Engineer: How does a binder grip a site where charged arginines sit beside nonpolar leucines and alanines? The target is a zinc finger DksA/TraR C4-type domain-containing protein from Cystobacterineae.

Target sequence: MNMELLAREAQEALRQRSHRLRARASSGVEGLSFTQAEEQELRDIEDALARIAHGEFGRCARCGGAMGRHRLRAVPEARHCLTCAALAR

Starting 90-residue minibinder: SPMPSPEEPRRTNKAFELMLKAIEDIAKGKKAKKLIKKALKIMKSLEPKIREYLVSLLTAVIKDKLKYAPLSPKAKKELTKLAKEIKKVN

Analyst: It has to cover nonpolar surface without leaving polar groups stranded from water. All structures and binding outcomes here are predictions, unsupported by experiment.

Engineer: What comes of changing the binder's asparagine 13 to histidine and lysine 33 to glutamate?

Analyst: Asn13, in helix 1, hydrogen-bonds to the target's Ala66 backbone and rests against Gly68; Lys33 has no steady target contact. Predicted affinity is much lower. No reliable pose emerges, and neither substitution can be blamed alone.

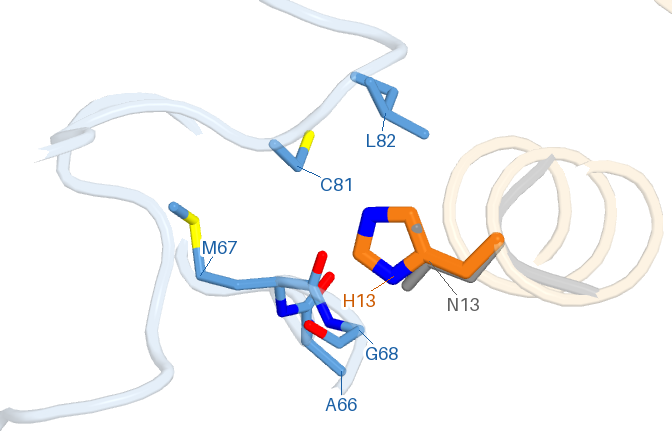
Asparagine 13 to histidine, overlaid on the earlier pose near target Ala66 and Gly68, with the old side chain gray, the new orange and target residues blue. Only one of the repeated predictions is pictured each time, with dashes for its possible hydrogen bonds; the description keeps to bonds found in a majority of the models.

Engineer: And glutamate 17 to glutamine?

Analyst: Glu17 lies against target Arg69 and His70, forming a salt bridge with the arginine. The predicted effect is negative. The binder's placement becomes uncertain, but since glutamine is similar in size, the lost charge probably matters.

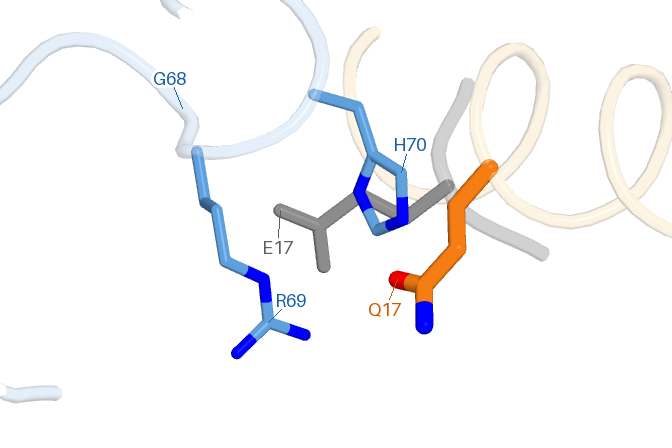
Glutamate 17 to glutamine beside target Gly68, Arg69 and His70.

Engineer: What about proline 2 to aspartate with isoleucine 50 to leucine?

Analyst: Pro2 grazes target Arg62 and Leu87, while Ile50, in helix 3, sits against target Thr83, Ala86 and Leu87. The pair is predicted to be strongly deleterious, with no dependable pose. Isoleucine's shape may suit that patch, though the aspartate could also be responsible.

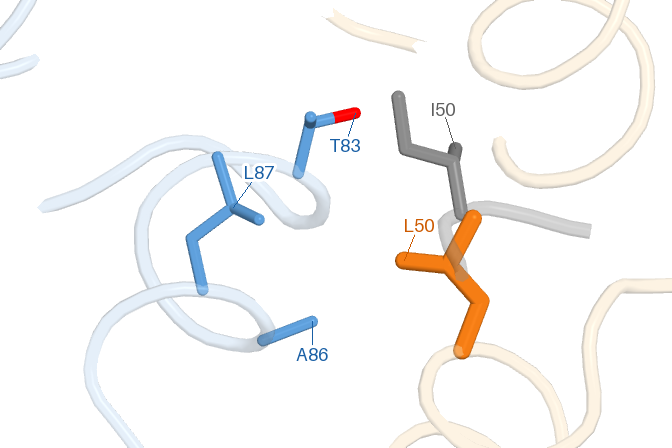
Isoleucine 50 to leucine near target Thr83, Ala86 and Leu87.

Engineer: Serine 1 to glutamine, together with serine 56 to glutamine?

Analyst: Ser1 hydrogen-bonds to target Arg62 and Leu87, and Ser56 just reaches target Arg89. This is predicted to be neutral, so the start remains the running best. Gln1 keeps the backbone bond to Arg62 and trades Leu87 for target Ala88, while Gln56 hydrogen-bonds to Arg89. Gains and losses may cancel.

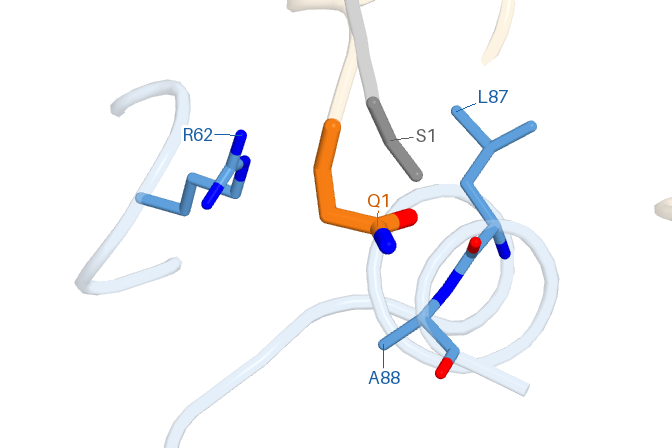
Serine 1 to glutamine near target Arg62, Leu87 and Ala88.

Engineer: How do methionine 3 to tryptophan and glutamate 17 to tryptophan fare?

Analyst: Met3 touches target Cys63, and Glu17 pairs with target Arg69. Predicted affinity is lower, and the pose is unresolved. Losing the acid may contribute, as may the bulk of either ring.

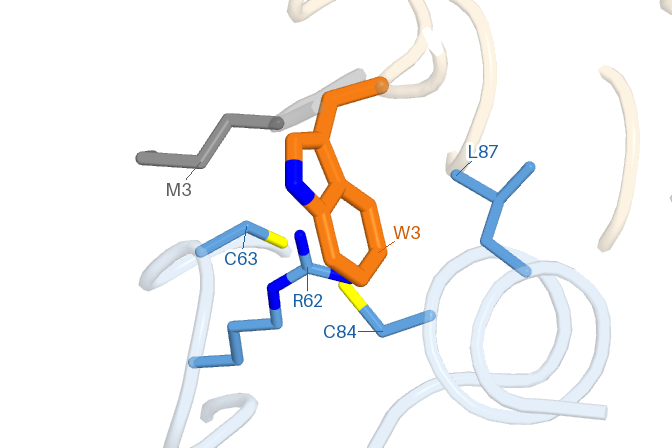
Methionine 3 to tryptophan, overlaid on the earlier pose near target Cys63 and Cys84.

Engineer: And methionine 3 to leucine with threonine 12 to tyrosine?

Analyst: Met3 meets target Cys63; Thr12 touches target Leu82 and hydrogen-bonds to Thr83. The predicted effect is strongly negative. Tyrosine may be too large here, but with paired substitutions and no trustworthy pose, that is conjecture.

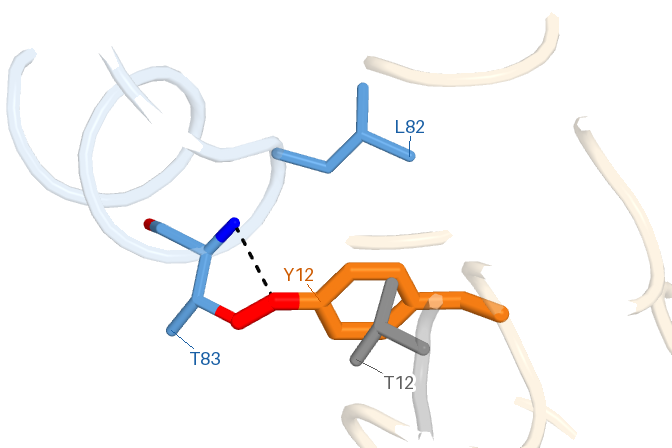
Threonine 12 to tyrosine beside target Leu82 and Thr83.

Engineer: What does glutamate 8 to lysine do?

Analyst: Glu8 leans on target Thr83. The reversal is predicted to be deleterious. No clear binding geometry results; added positive charge plausibly suits this arginine-rich target poorly.

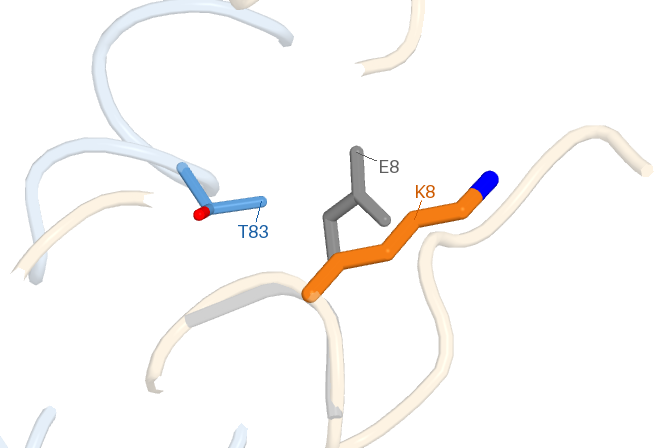
Glutamate 8 to lysine, overlaid on the earlier pose beside target Thr83.

Engineer: Serine 1 to tryptophan plus proline 4 to leucine?

Analyst: Ser1 bonds to target Arg62 and Leu87, and Pro4 nestles among target Cys63, Thr83, Cys84 and Leu87. Predicted affinity is far lower, without a settled pose. Proline's rigidity may help position the loop, though its role isn't isolated.

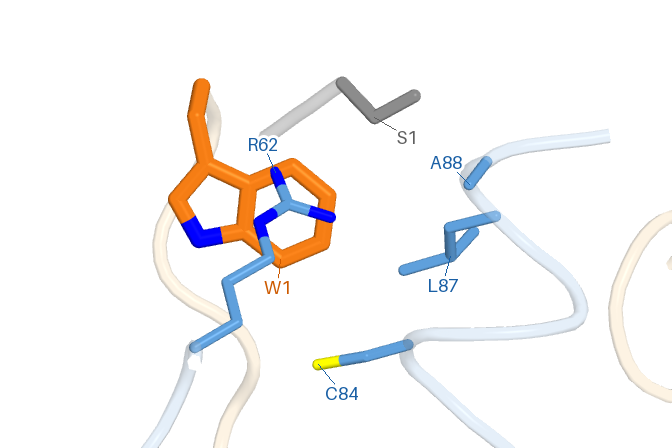
Serine 1 to tryptophan, overlaid on the earlier pose near target Arg62 and Leu87.

Engineer: What about phenylalanine 16 to aspartate?

Analyst: Phe16 rests on target Leu82. Predicted affinity is much higher, and this design becomes the running best. Asp16 still touches Leu82 and adds a salt bridge to target Arg71. The pose shifts: binder Glu17 gains a hydrogen bond to Arg71's backbone, binder Leu20 settles against that arginine, and Ser1 loses its contacts. The charge pair probably helps seat helix 1.

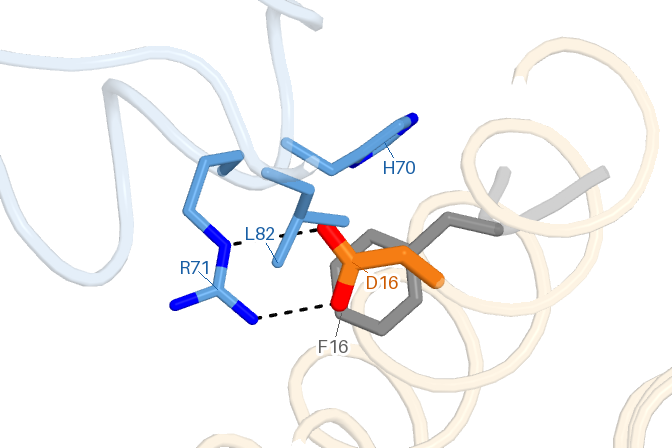
Phenylalanine 16 to aspartate near target His70, Arg71 and Leu82.

Engineer: From there, aspartate 16 to valine and glutamate 17 to phenylalanine?

Analyst: Asp16 pairs with target Arg71, and Glu17 now hydrogen-bonds to the target backbone at Arg69, His70 and Arg71. Replacing both is predicted to be strongly deleterious. No convincing pose remains, presumably because nonpolar side chains can supply neither interaction.

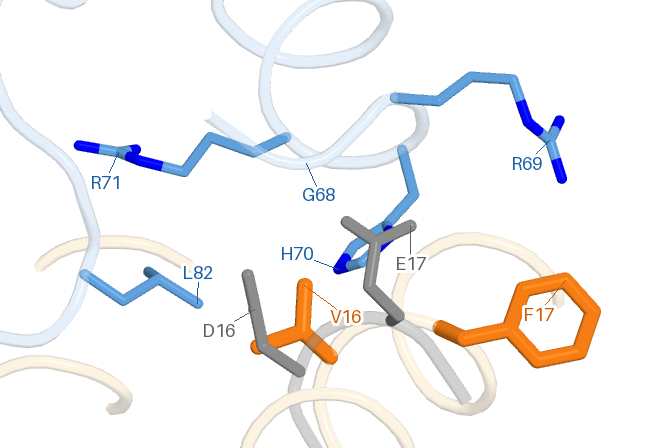
Aspartate 16 to valine and glutamate 17 to phenylalanine near target Arg69, His70, Arg71 and Leu82.

Engineer: And the binder's tyrosine 68 to arginine?

Analyst: Tyr68, in helix 3, has no consistent target contact. The predicted effect is negative. The new arginine lies near target Arg17 and Arg20, suggesting repulsion. Binder Glu17 also loses its bond to target Arg69, and binder Glu24 its salt bridge with target Arg73.

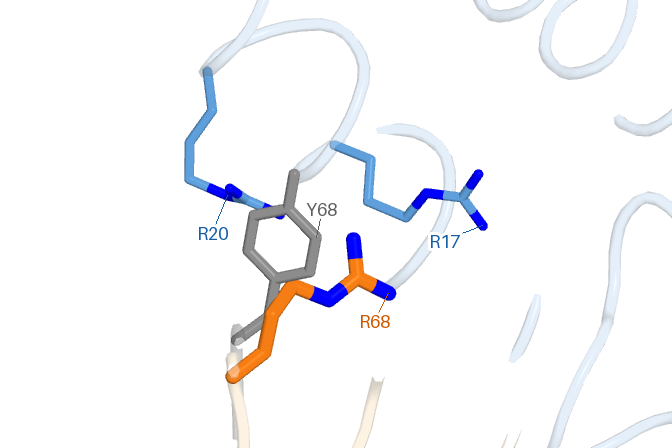
Tyrosine 68 to arginine near target Arg17 and Arg20.

Engineer: What follows from threonine 12 to glycine with asparagine 13 to glutamine?

Analyst: In this pose Thr12 lies against target Leu82, which Asn13 only brushes. The pair is predicted to be beneficial and joins the running best. Both new residues make only glancing contacts. Binder Ile50 gains packing against target Leu82 and Leu87, while binder Asp16 and Leu57 lose Leu82. Repacking may explain the gain, but neither substitution earns separate credit.

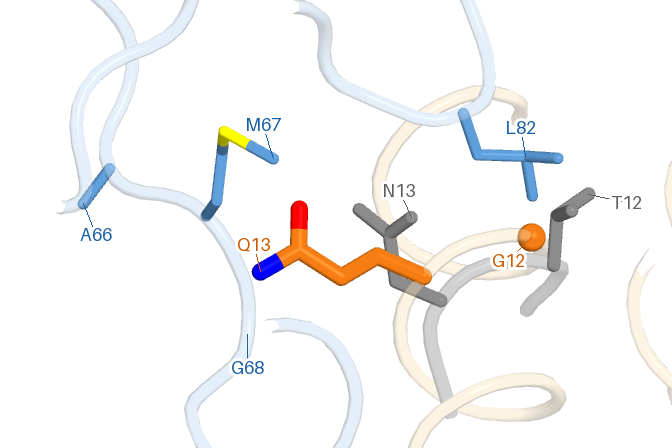
Threonine 12 to glycine and asparagine 13 to glutamine near target Ala66, Gly68 and Leu82.

Engineer: Glutamate 17 to asparagine, with glutamate 24 to tryptophan?

Analyst: Glu17 bonds to the target backbone from Arg69 to Arg71; Glu24 hydrogen-bonds to target His70 and pairs with Arg73. Predicted affinity is much lower. Of those backbone bonds, Asn17 keeps only the one to His70. Trp24 touches Arg73 without a salt bridge, and binder Ile50 loses target Leu87. Shorter reach and lost charge are both plausible causes.

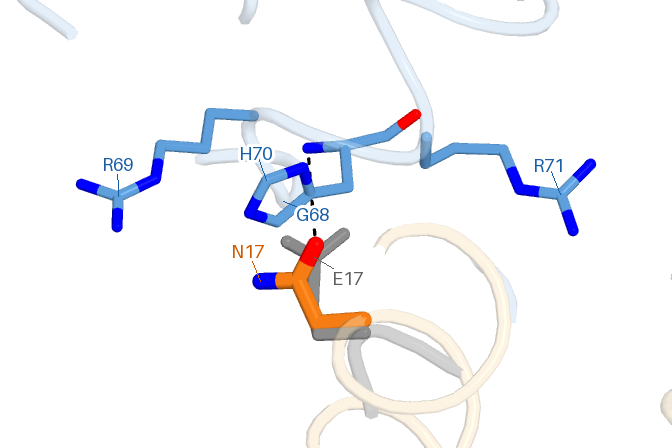
Glutamate 17 to asparagine beside target Arg69, His70 and Arg71.

Engineer: How about aspartate 16 to glutamate and tyrosine 53 to phenylalanine?

Analyst: Asp16 pairs with target Arg71, while Tyr53 covers target Leu82, Ala85, Ala86 and Arg89. The predicted effect is positive, and both carry forward. Glu16 keeps the salt bridge and adds packing against Arg71 and Leu82; Phe53 retains the nonpolar contacts but leaves Arg89. The longer acid, the less polar ring or both may help.

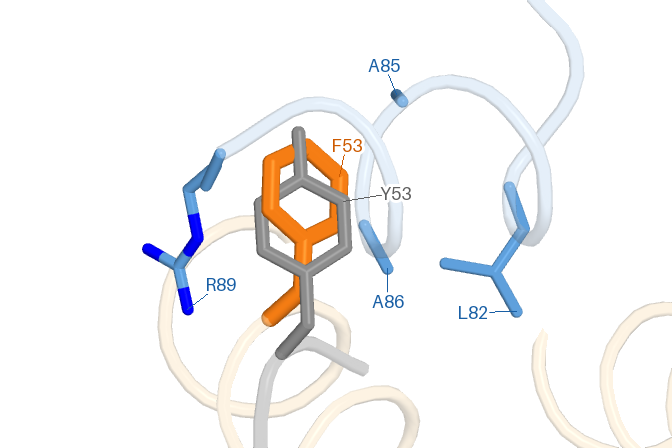
Tyrosine 53 to phenylalanine near target Leu82, Ala85, Ala86 and Arg89.

Engineer: And lysine 21 to glutamate?

Analyst: Lys21 lies against target His70. Predicted affinity is about the same, so the running best keeps lysine. Glu21 makes the same contact, suggesting that charge matters little here.

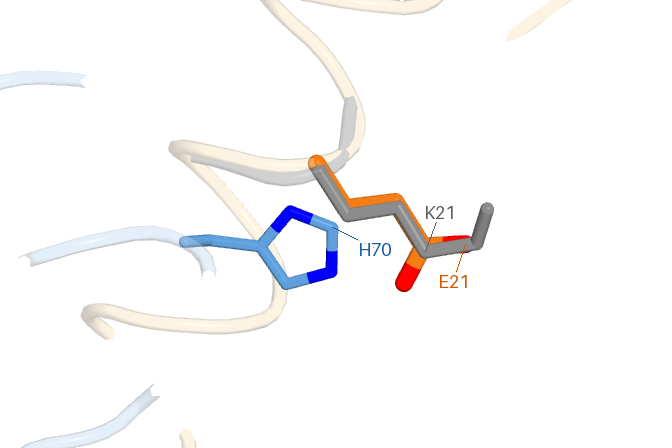
Lysine 21 to glutamate beside target His70.

Engineer: What about leucine 20 to isoleucine?

Analyst: Binder Leu20 sits against target His70 and Arg71. The substitution is predicted to be strongly deleterious. Ile20 touches the same residues, so the contacts don't explain it. Branching nearer the backbone might disturb the helix or its fit.

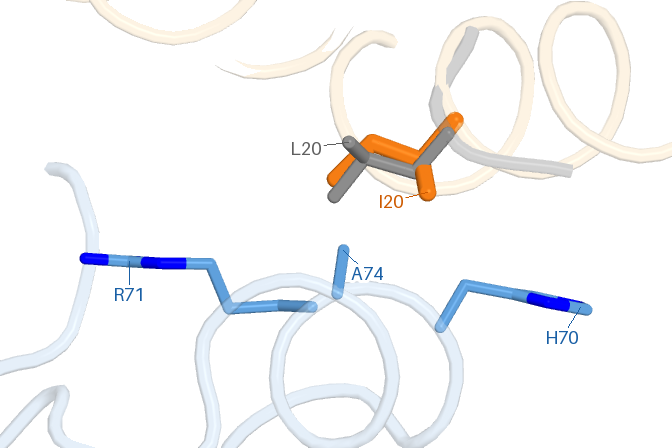
Leucine 20 to isoleucine near target His70, Arg71 and Ala74.

Engineer: Which design is best overall?

Analyst: The one combining threonine 12 to glycine, asparagine 13 to glutamine, phenylalanine 16 to glutamate and tyrosine 53 to phenylalanine. Its predicted affinity is much higher than the start's, and its interface is modelled with confidence.

Final sequence: SPMPSPEEPRRGQKAEELMLKAIEDIAKGKKAKKLIKKALKIMKSLEPKIREFLVSLLTAVIKDKLKYAPLSPKAKKELTKLAKEIKKVN

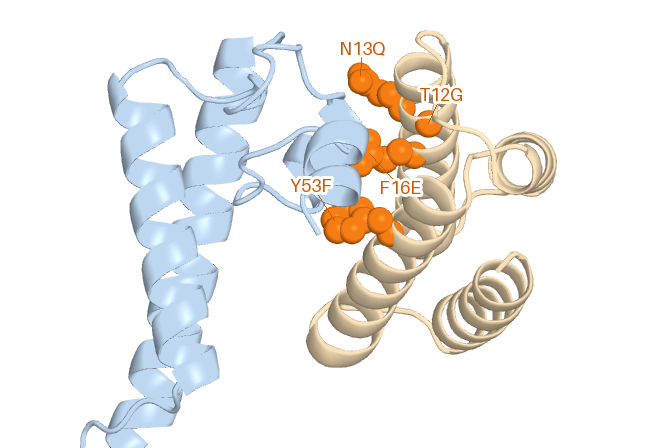
The final complex, with the target pale blue, the binder pale orange and side chains that differ from the start as orange spheres.

Engineer: So what does this target want from a binder?

Analyst: On helix 1, the predictions favor acids with specific partners: position 16 pairing with target Arg71, Glu17 reaching the target backbone from Arg69 to Arg71, and probably Glu24 pairing with target Arg73. They prefer leucine to isoleucine at binder position 20. They also favor Gly12 together with Gln13, which bonds to the target's Ala66 backbone in the final model. On helix 3, nonpolar Ile50, Phe53 and Leu54 cover the patch around target Leu82.

The predictions argue against removing the acids at 16 and 17 or placing positive charge at binder positions 8 and 68. Less certainly, since the evidence comes from paired substitutions, they disfavor a bulky residue at 12 and replacing Pro4 or Ile50.